The target was an ADF-H domain-containing protein from Pentapetalae.

Target sequence: MANAASGMAVHDDCKLKFLELKTKRTYRYIVYKIEEKQKQVTVEKLGEPGQSYEDFTACLPADECRYAVYDFEFLTEGNVPKSRIFFIAWSPDTSKVRSKMIYASSKDKFRRELDGIQIELQATDPSEMDLDVFKSRAK

Starting minibinder: QREELIRQVKELEKEINKLQRELFPLYEKIDENSEFYKYIERRYLLVPKYMKEKEKYADSEDINELKIKKSLLEKVKKILEENIEAIKKYQ

In silico complex, binder last:
Amino acid sequence: MANAASGMAVHDDCKLKFLELKTKRTYRYIVYKIEEKQKQVTVEKLGEPGQSYEDFTACLPADECRYAVYDFEFLTEGNVPKSRIFFIAWSPDTSKVRSKMIYASSKDKFRRELDGIQIELQATDPSEMDLDVFKSRAK
Amino acid sequence: QREELIRQVKELEKEINKLQRELFPLYEKIDENSEFYKYIERRYLLVPKYMKEKEKYADSEDINELKIKKSLLEKVKKILEENIEAIKKYQ
């Protein structure tokens, strides 16, 4: 049952940077990219805590797939701060079918490396990345 | 009932993950300039469409919504199985 038979490898930074996001709130978001030549998932971008949701969505290419995590903060009905960690599978309609297949086939293994994901979002269109979608799913 | 539908949906999701992992290496070997390659791609594009529709029910525990989710996943499974079979026969 070797990991070489089940998809792309996961660069150590993917888990390490996610753990920093989860435990220390070091990043607002992380964008991950599959590097096909190296056959591995790597960290492409680290979002500073002060960056906005719009800064995050601007990092997602219009015609290429990515994975991402986003630390979404909100207030409960009692005005208590809470957060939910979203995993985003970004697969835009205009991306190549090969890219869609690579990301679909690698997703299960990759997500298992990121312990603490609370919500998964599959998105193909910028309108599906609307802040209201995050608010609706975060409850 | 509800618990059984939840179990069936979970099992379908596991099967779909397996089929996705099986399909890609087969797809990778097809001549990308062939009409067969384009045929497989056109059929595969239904998969992300159904998976996107399934997201409307991501956290549902309602029996009717679980049935819809299951039906969408069954469509995805069928497409993946048919593409795998077609590629094996082509090669």

Every structure and outcome here reflects a computed view of the interface, not a laboratory measurement.

The first mutant put leucine in place of Arg21 and glutamate in place of Tyr27, both on the binder's first helix. Arg21 had touched target Ser105 and formed a salt bridge with target Asp108, while Tyr27 had rested on target Arg98 and Met101. The mutant was predicted to bind far less strongly than the starting design, which remained the baseline. It could not be placed reliably on the target, so the loss of a charge pair and an aromatic contact was only a plausible cause.

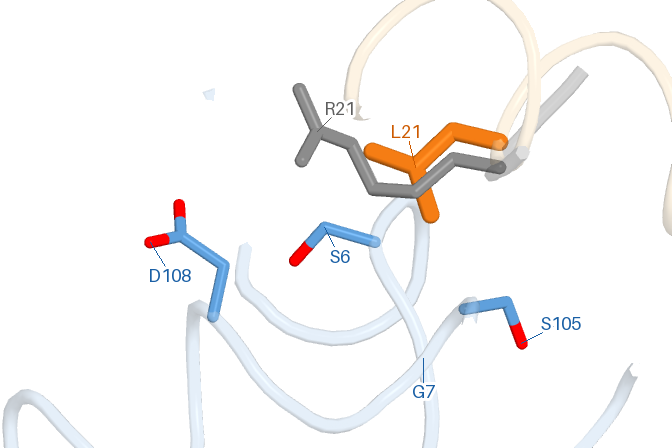
Leucine (orange) in place of Arg21 (gray), overlaid on the earlier pose, with target Ser105 and Asp108 in blue. In every panel, a dashed line is a polar contact in that particular model; only those that persist from model to model count as bonds in the text.

Next came alanine in place of Pro25 on the first helix and valine in place of Pro48 on the second. Pro25 had no lasting partner, and Pro48 had touched target Lys100. The swaps raised predicted affinity, and both entered the baseline. Ala25 stayed off the target and Val48 kept the Lys100 contact, while some contacts disappeared, including binder Glu28's salt bridge with target Arg98. The contacts did not explain the gain; removing prolines may have steadied the helices.

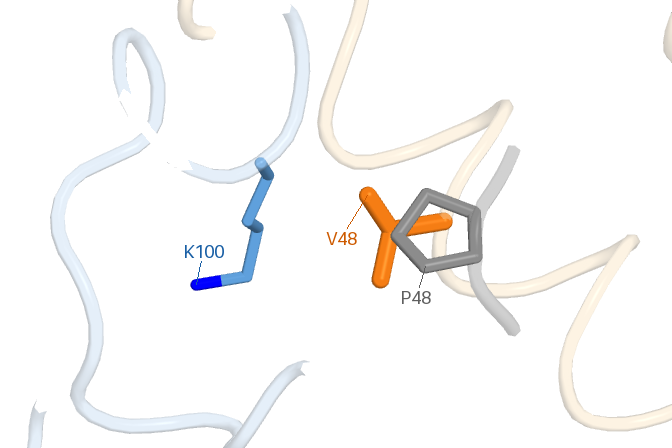
Valine in place of Pro48, beside target Lys100.

Asparagine went in place of both Tyr44 and Glu55 on the second helix. Tyr44 had covered target Val97 and Met101, and Glu55 had touched target Gln122 and paired with target Arg137. In predicted binding, this left the mutant about level with the baseline, and it was not kept. The pose shifted: Asn44 retained Met101, and Asn55 reached target Lys107 and hydrogen-bonded to the backbone of target Ala104. New contacts perhaps offset losses such as binder Arg21's bridge to target Asp108.

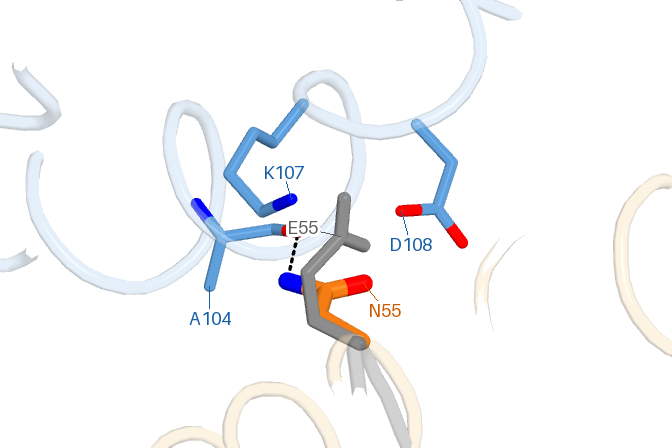
Asparagine in place of Glu55, with the old binder overlaid on the new pose, near target Ala104, Lys107 and Asp108.

Threonine in place of Gln20 was paired with histidine in place of Arg21. Gln20 had only grazed target Ala104 and Ser105, next to Arg21's bridge to target Asp108. Modelled binding was far worse than the baseline's. Thr20 settled against Ala104 and Ser105, but His21 made only faint contact, and binder Glu55 lost its bridge to target Arg137. The shorter, mostly neutral histidine probably could not stand in for arginine, though threonine may have contributed.

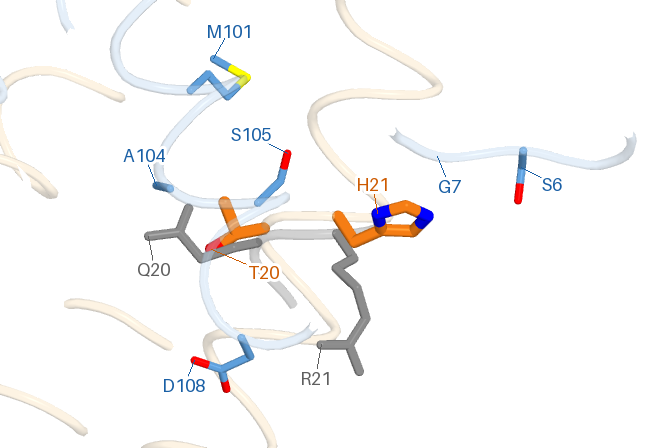
Histidine in place of Arg21 and threonine in place of Gln20, with target Ala104, Ser105 and Asp108.

On the second helix, threonine went in place of Tyr37, which had brushed target Arg98, and alanine in place of Tyr44, which had lain on target Val97 and Met101. This mutant was expected to bind much more weakly than the baseline. No dependable pose emerged. Since asparagine had been tolerated at position 44, the cause may have been alanine's very small size or the removal of both rings together.

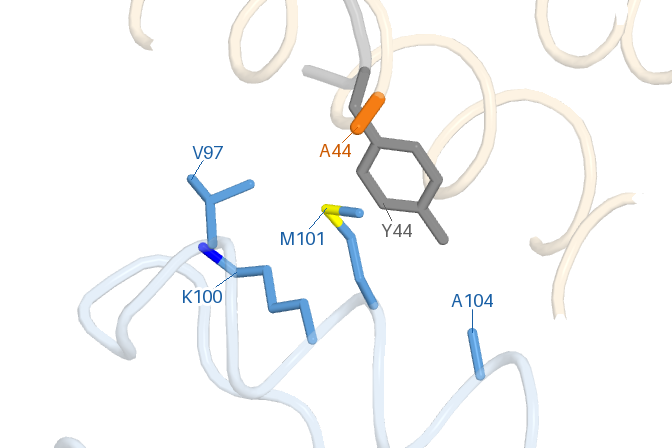
Alanine in place of Tyr44, with target Val97, Lys100 and Met101.

Another mutant had leucine in place of Asn17, a first-helix neighbour of target Asp108, and isoleucine in place of Tyr27, which had spanned target Arg98 and Met101. The pair sharply lowered computed affinity. Leu17 still met Asp108, but Ile27 kept only Met101, and binder Leu23 and Phe24 both came away from that methionine. Poorer burial of Met101 and a greasy side chain beside an acid were both possible costs.

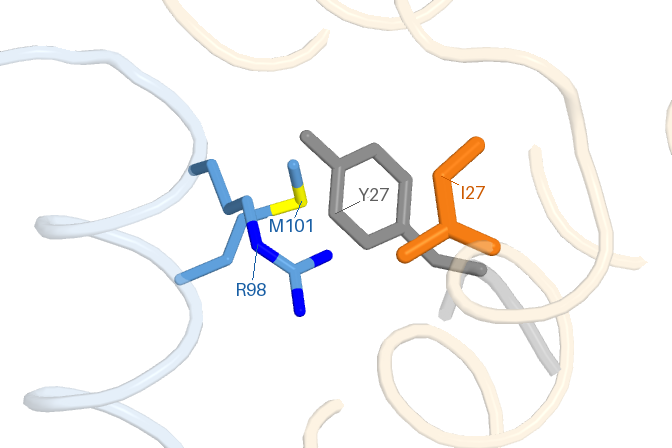
Isoleucine in place of Tyr27, with target Arg98 and Met101.

Histidine was then tried in place of Leu23, which had leaned on target Met101 from the first helix, with glutamine in place of Glu53, a second-helix residue without a steady partner. For binding, the mutant was predicted to be superior to the baseline, and both swaps were carried forward. His23 still met Met101, and Gln53 remained away from the target. The contacts offered no explanation, although a better-fitting ring or the removal of a negative charge could have helped.

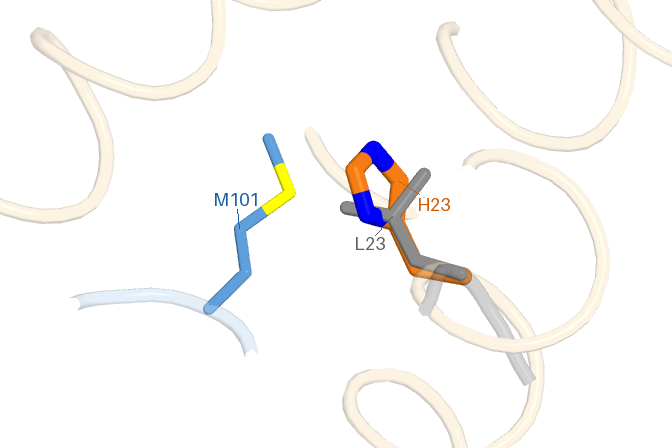
Histidine in place of Leu23, beside target Met101.

Valine in place of Glu22, which had no regular target contact, came with tryptophan in place of His23, which had sat on target Met101. Predicted binding fell far below that of the baseline. The binder's placement became too uncertain to assign contacts. Tryptophan may have been too bulky here, and valine's low helix propensity may have added to the cost.

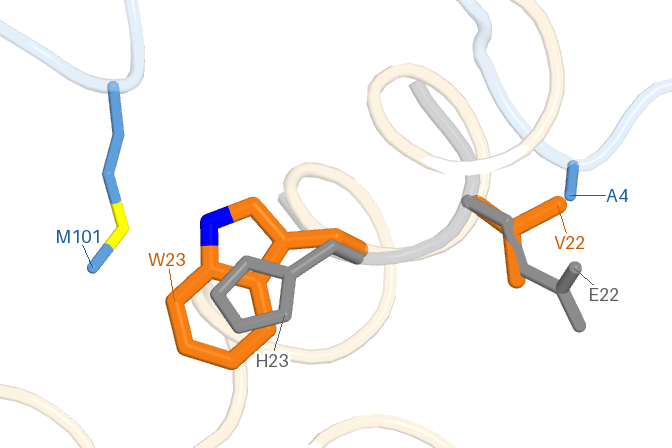
Tryptophan in place of His23 and valine in place of Glu22, overlaid on the earlier pose, with target Ala4 and Met101.

The next mutant carried aspartate in place of Asn17 and alanine in place of Tyr27. The asparagine had touched target Asp108, and the tyrosine target Arg98 and Met101. It was predicted to bind about as strongly as the baseline, which stayed unchanged. Asp17 lay against the like-charged Asp108 and Ala27 scarcely reached Met101, but binder Phe24 and Glu32 picked up Arg98, the latter through a salt bridge. That apparent compensation suggested Tyr27 was not indispensable.

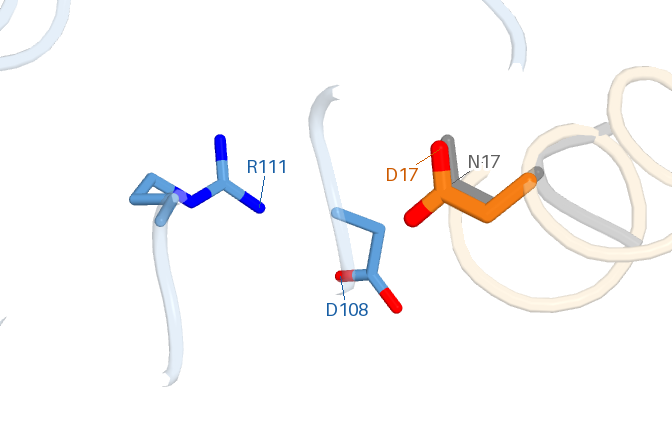
Aspartate in place of Asn17, with target Asp108 and Arg111.

Methionine went in place of Gln20 and arginine in place of Glu28. Both first-helix residues had made only glancing contact, Gln20 with target Ala104 and Ser105, and Glu28 with target Arg98. These swaps greatly reduced modelled affinity. Met20 touched Ala104 alone, Arg28 came close to target Lys39, and binder Phe24 lost Ser105. Repulsion between the positive charges was a likely contributor, though neither swap was tested alone.

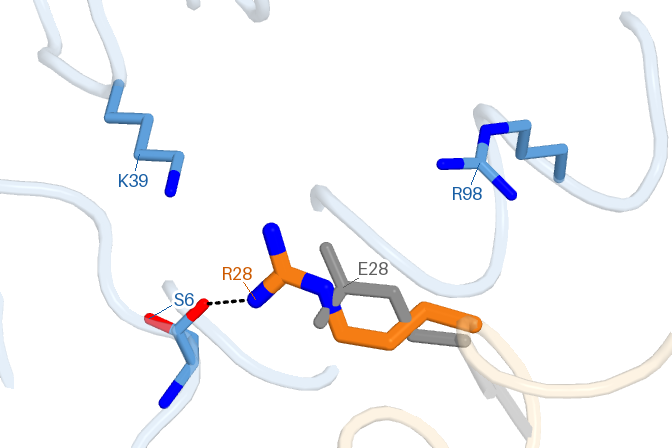
Arginine in place of Glu28, with target Ser6, Lys39 and Arg98.

Histidine in place of Gln20 was combined with tryptophan in place of Phe24. Gln20 had skimmed target Ala104 and Ser105, while Phe24, a helical turn along, had lain against target Met101, Ile102 and Ser105. In computed binding the mutant surpassed the baseline, and it became the new one. His20 sat against both Ala104 and Ser105. Trp24 kept phenylalanine's partners and added target Arg98, which binder Tyr27 gave up. Together, the rings probably covered this target helix more fully.

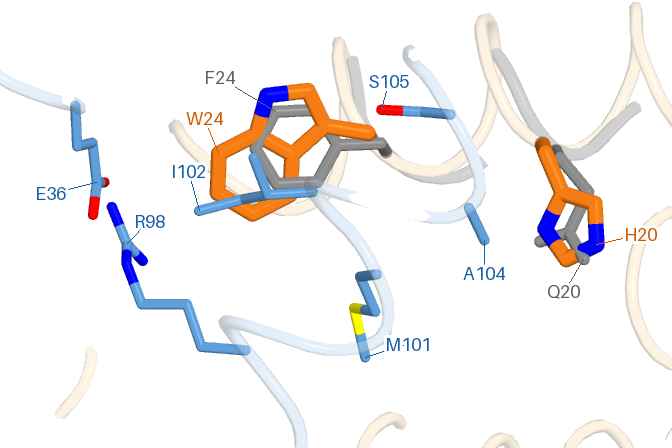
Tryptophan in place of Phe24 and histidine in place of Gln20, with target Arg98, Met101, Ile102, Ala104 and Ser105.

Phenylalanine then went in place of both Trp24 and Tyr44. Trp24 had covered target Arg98, Met101, Ile102 and Ser105, and Tyr44 target Val97 and Met101. Expected binding was roughly on par with the baseline, which was retained. Phe24 ceded Arg98 to binder Tyr27, Phe44 added target Lys100, and binder Lys52 and Glu55 gained salt bridges to target Glu128 and Arg137, respectively. Either these contacts made up for the smaller ring, or His20 had supplied much of the preceding gain.

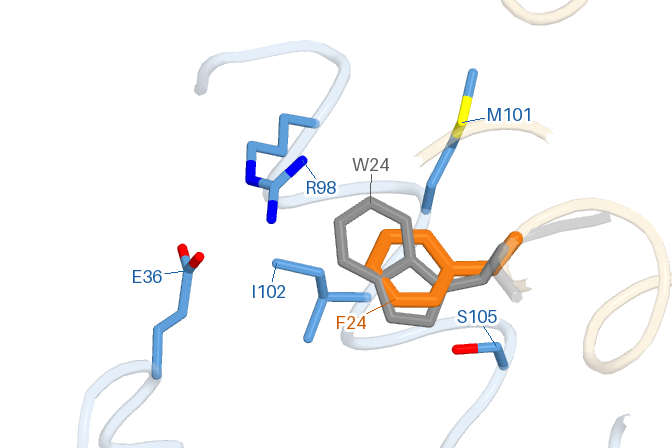
Phenylalanine in place of Trp24, with target Arg98, Met101, Ile102 and Ser105.

Asparagine was put in place of His20, the partner of target Ala104 and Ser105, and glutamine in place of Val48, the partner of target Lys100. The mutant was modelled as binding far less strongly than the baseline. Asn20 held only Ala104, Gln48 still reached Lys100, and binder Lys52 no longer nestled against target Thr124. The two amides presumably fitted less snugly than the ring and the compact hydrophobic group they replaced.

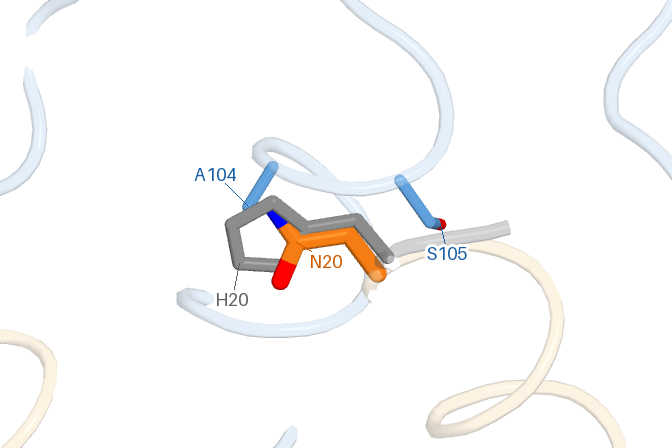
Asparagine in place of His20, with target Ala104 and Ser105.

Glycine in place of His23 accompanied threonine in place of Trp24. Both rings had touched target Met101, with Trp24 also reaching target Arg98, Ile102 and Ser105. The swaps cut predicted affinity steeply. Gly23 made no lasting contact, while Thr24 kept Ile102 and Ser105 and hydrogen-bonded to the backbone of Met101. That bond and a new bridge from binder Lys52 to target Glu128 apparently could not replace the rings, and glycine may also have loosened the helix.

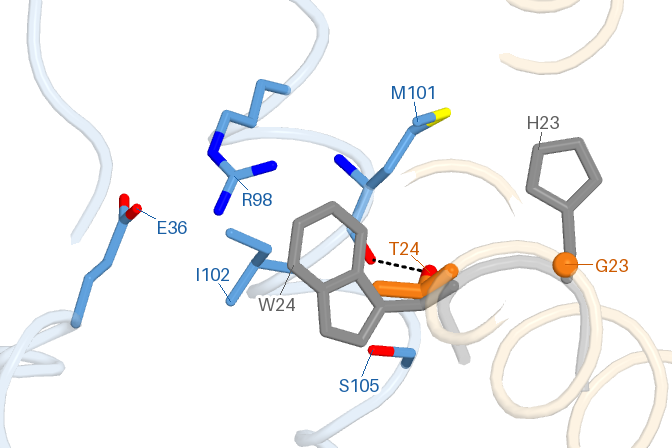
Threonine in place of Trp24 and glycine in place of His23, with target Arg98, Met101, Ile102 and Ser105.

A further mutant placed phenylalanine in place of Asn17, next to target Asp108, and arginine in place of His20, over target Ala104 and Ser105. In predicted binding, this made it far inferior to the baseline. Phe17 lay against Asp108, Arg20 kept only Ala104, and binder Arg21 lost its salt bridge. As with leucine earlier, a hydrophobic residue at position 17 may have suited the acid poorly, but arginine could have been equally responsible.

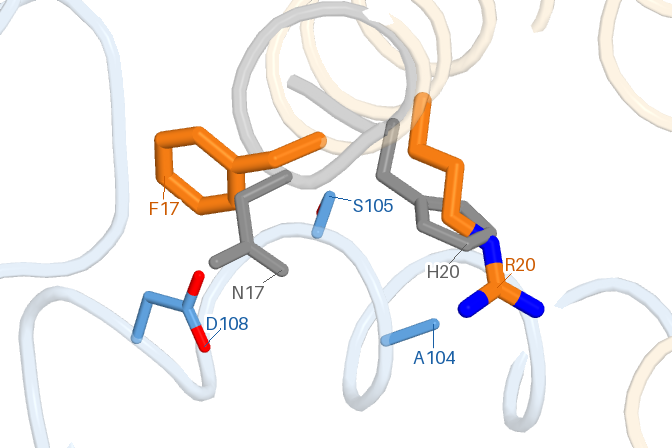
Phenylalanine in place of Asn17 and arginine in place of His20, with target Ala104, Ser105 and Asp108.

Lysine went in place of Trp24, which had spread over target Arg98, Met101, Ile102 and Ser105, and tryptophan in place of Val48, beside target Lys100. Computed binding was much worse than the baseline's. Lys24 lost Arg98 but hydrogen-bonded to the backbone of target Ser6, and Trp48 added target Ser91 and Thr124. Meanwhile, target Asp108 lost its contact with binder Asn17 and its bridge to binder Arg21. A charge on the hydrophobic patch, or extra bulk at position 48, probably disturbed the fit.

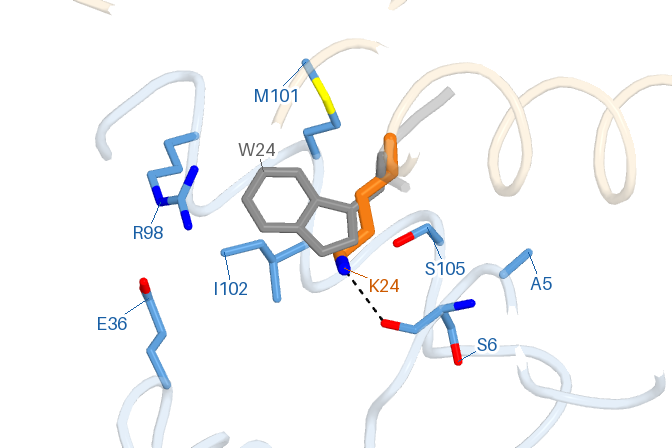
Lysine in place of Trp24, with target Ser6, Arg98, Met101, Ile102 and Ser105.

Leucine in place of Arg21 was tried with glutamate in place of Lys52 on the second helix. Arg21 had touched target Ser105 and bridged to target Asp108, though near target Arg112. Lys52 had paired with target Asp93 and hydrogen-bonded to target Thr124. The mutant was predicted to bind far more weakly than the baseline. Leu21 touched only target Ser6, while Glu52 lost the hydrogen bond and brought a negative charge near Asp93. Giving up charge pairing at both sites was the likely reason.

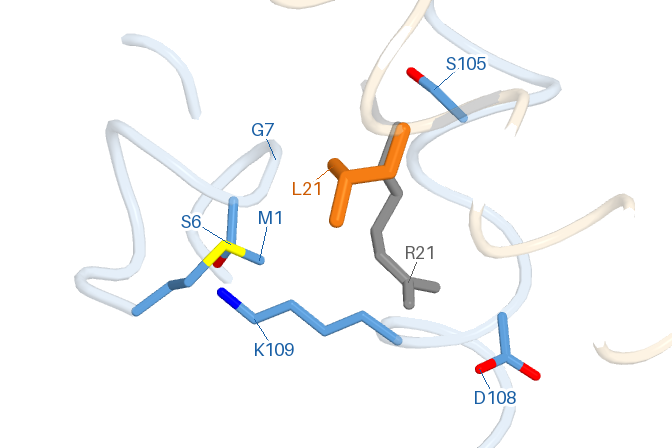
Leucine in place of Arg21, with target Ser6, Ser105 and Asp108.

The best design overall carried His20, His23, Trp24, Ala25, Val48 and Gln53. It was predicted to bind far better than the starting minibinder, with a confidently modelled interface.

Its sequence: QREELIRQVKELEKEINKLHREHWALYEKIDENSEFYKYIERRYLLVVKYMKQKEKYADSEDINELKIKKSLLEKVKKILEENIEAIKKYQ

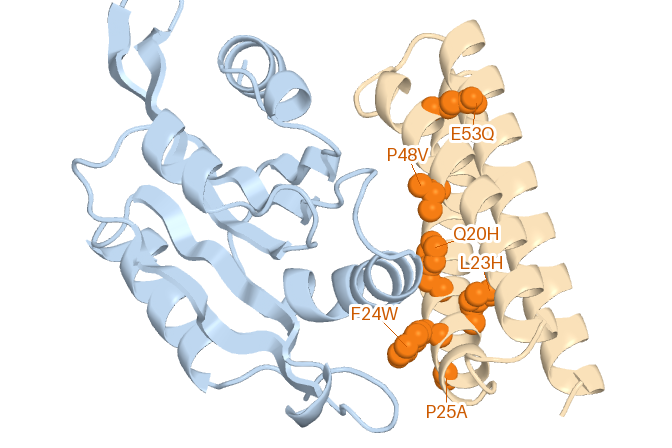
The final complex, with the target pale blue, the binder pale orange and the side chains that differ from the start as orange spheres.

The predictions favored a binder that covered the target helix from Val97 to Asp108, although paired swaps left each single-position preference an inference. On the binder's first helix, that meant an aromatic at 24 over target Met101 and Ile102, a medium-sized residue such as histidine at 23, histidine at 20 against target Ala104 and Ser105, and arginine at 21 with a small polar residue at 17 facing target Asp108. On the second, it meant tyrosine or phenylalanine at 44 over target Val97 (asparagine was tolerated in a shifted pose), valine at 48 against target Lys100, and lysine at 52 near target Asp93 and Thr124. Binder Glu41 and Leu45 on target Val97, and binder Asp59 bridging to target Arg137, were never varied. Binder position 27 was ambiguous, since alanine was tolerated while glutamate and isoleucine accompanied large losses.

The predictions disfavored mutants that replaced Arg21, put hydrophobic residues at 17, put glycine or tryptophan at 23, removed the ring at 24, or enlarged 48. They also leaned against keeping the pair of helical prolines, and against like charges near target Lys39 or Asp93.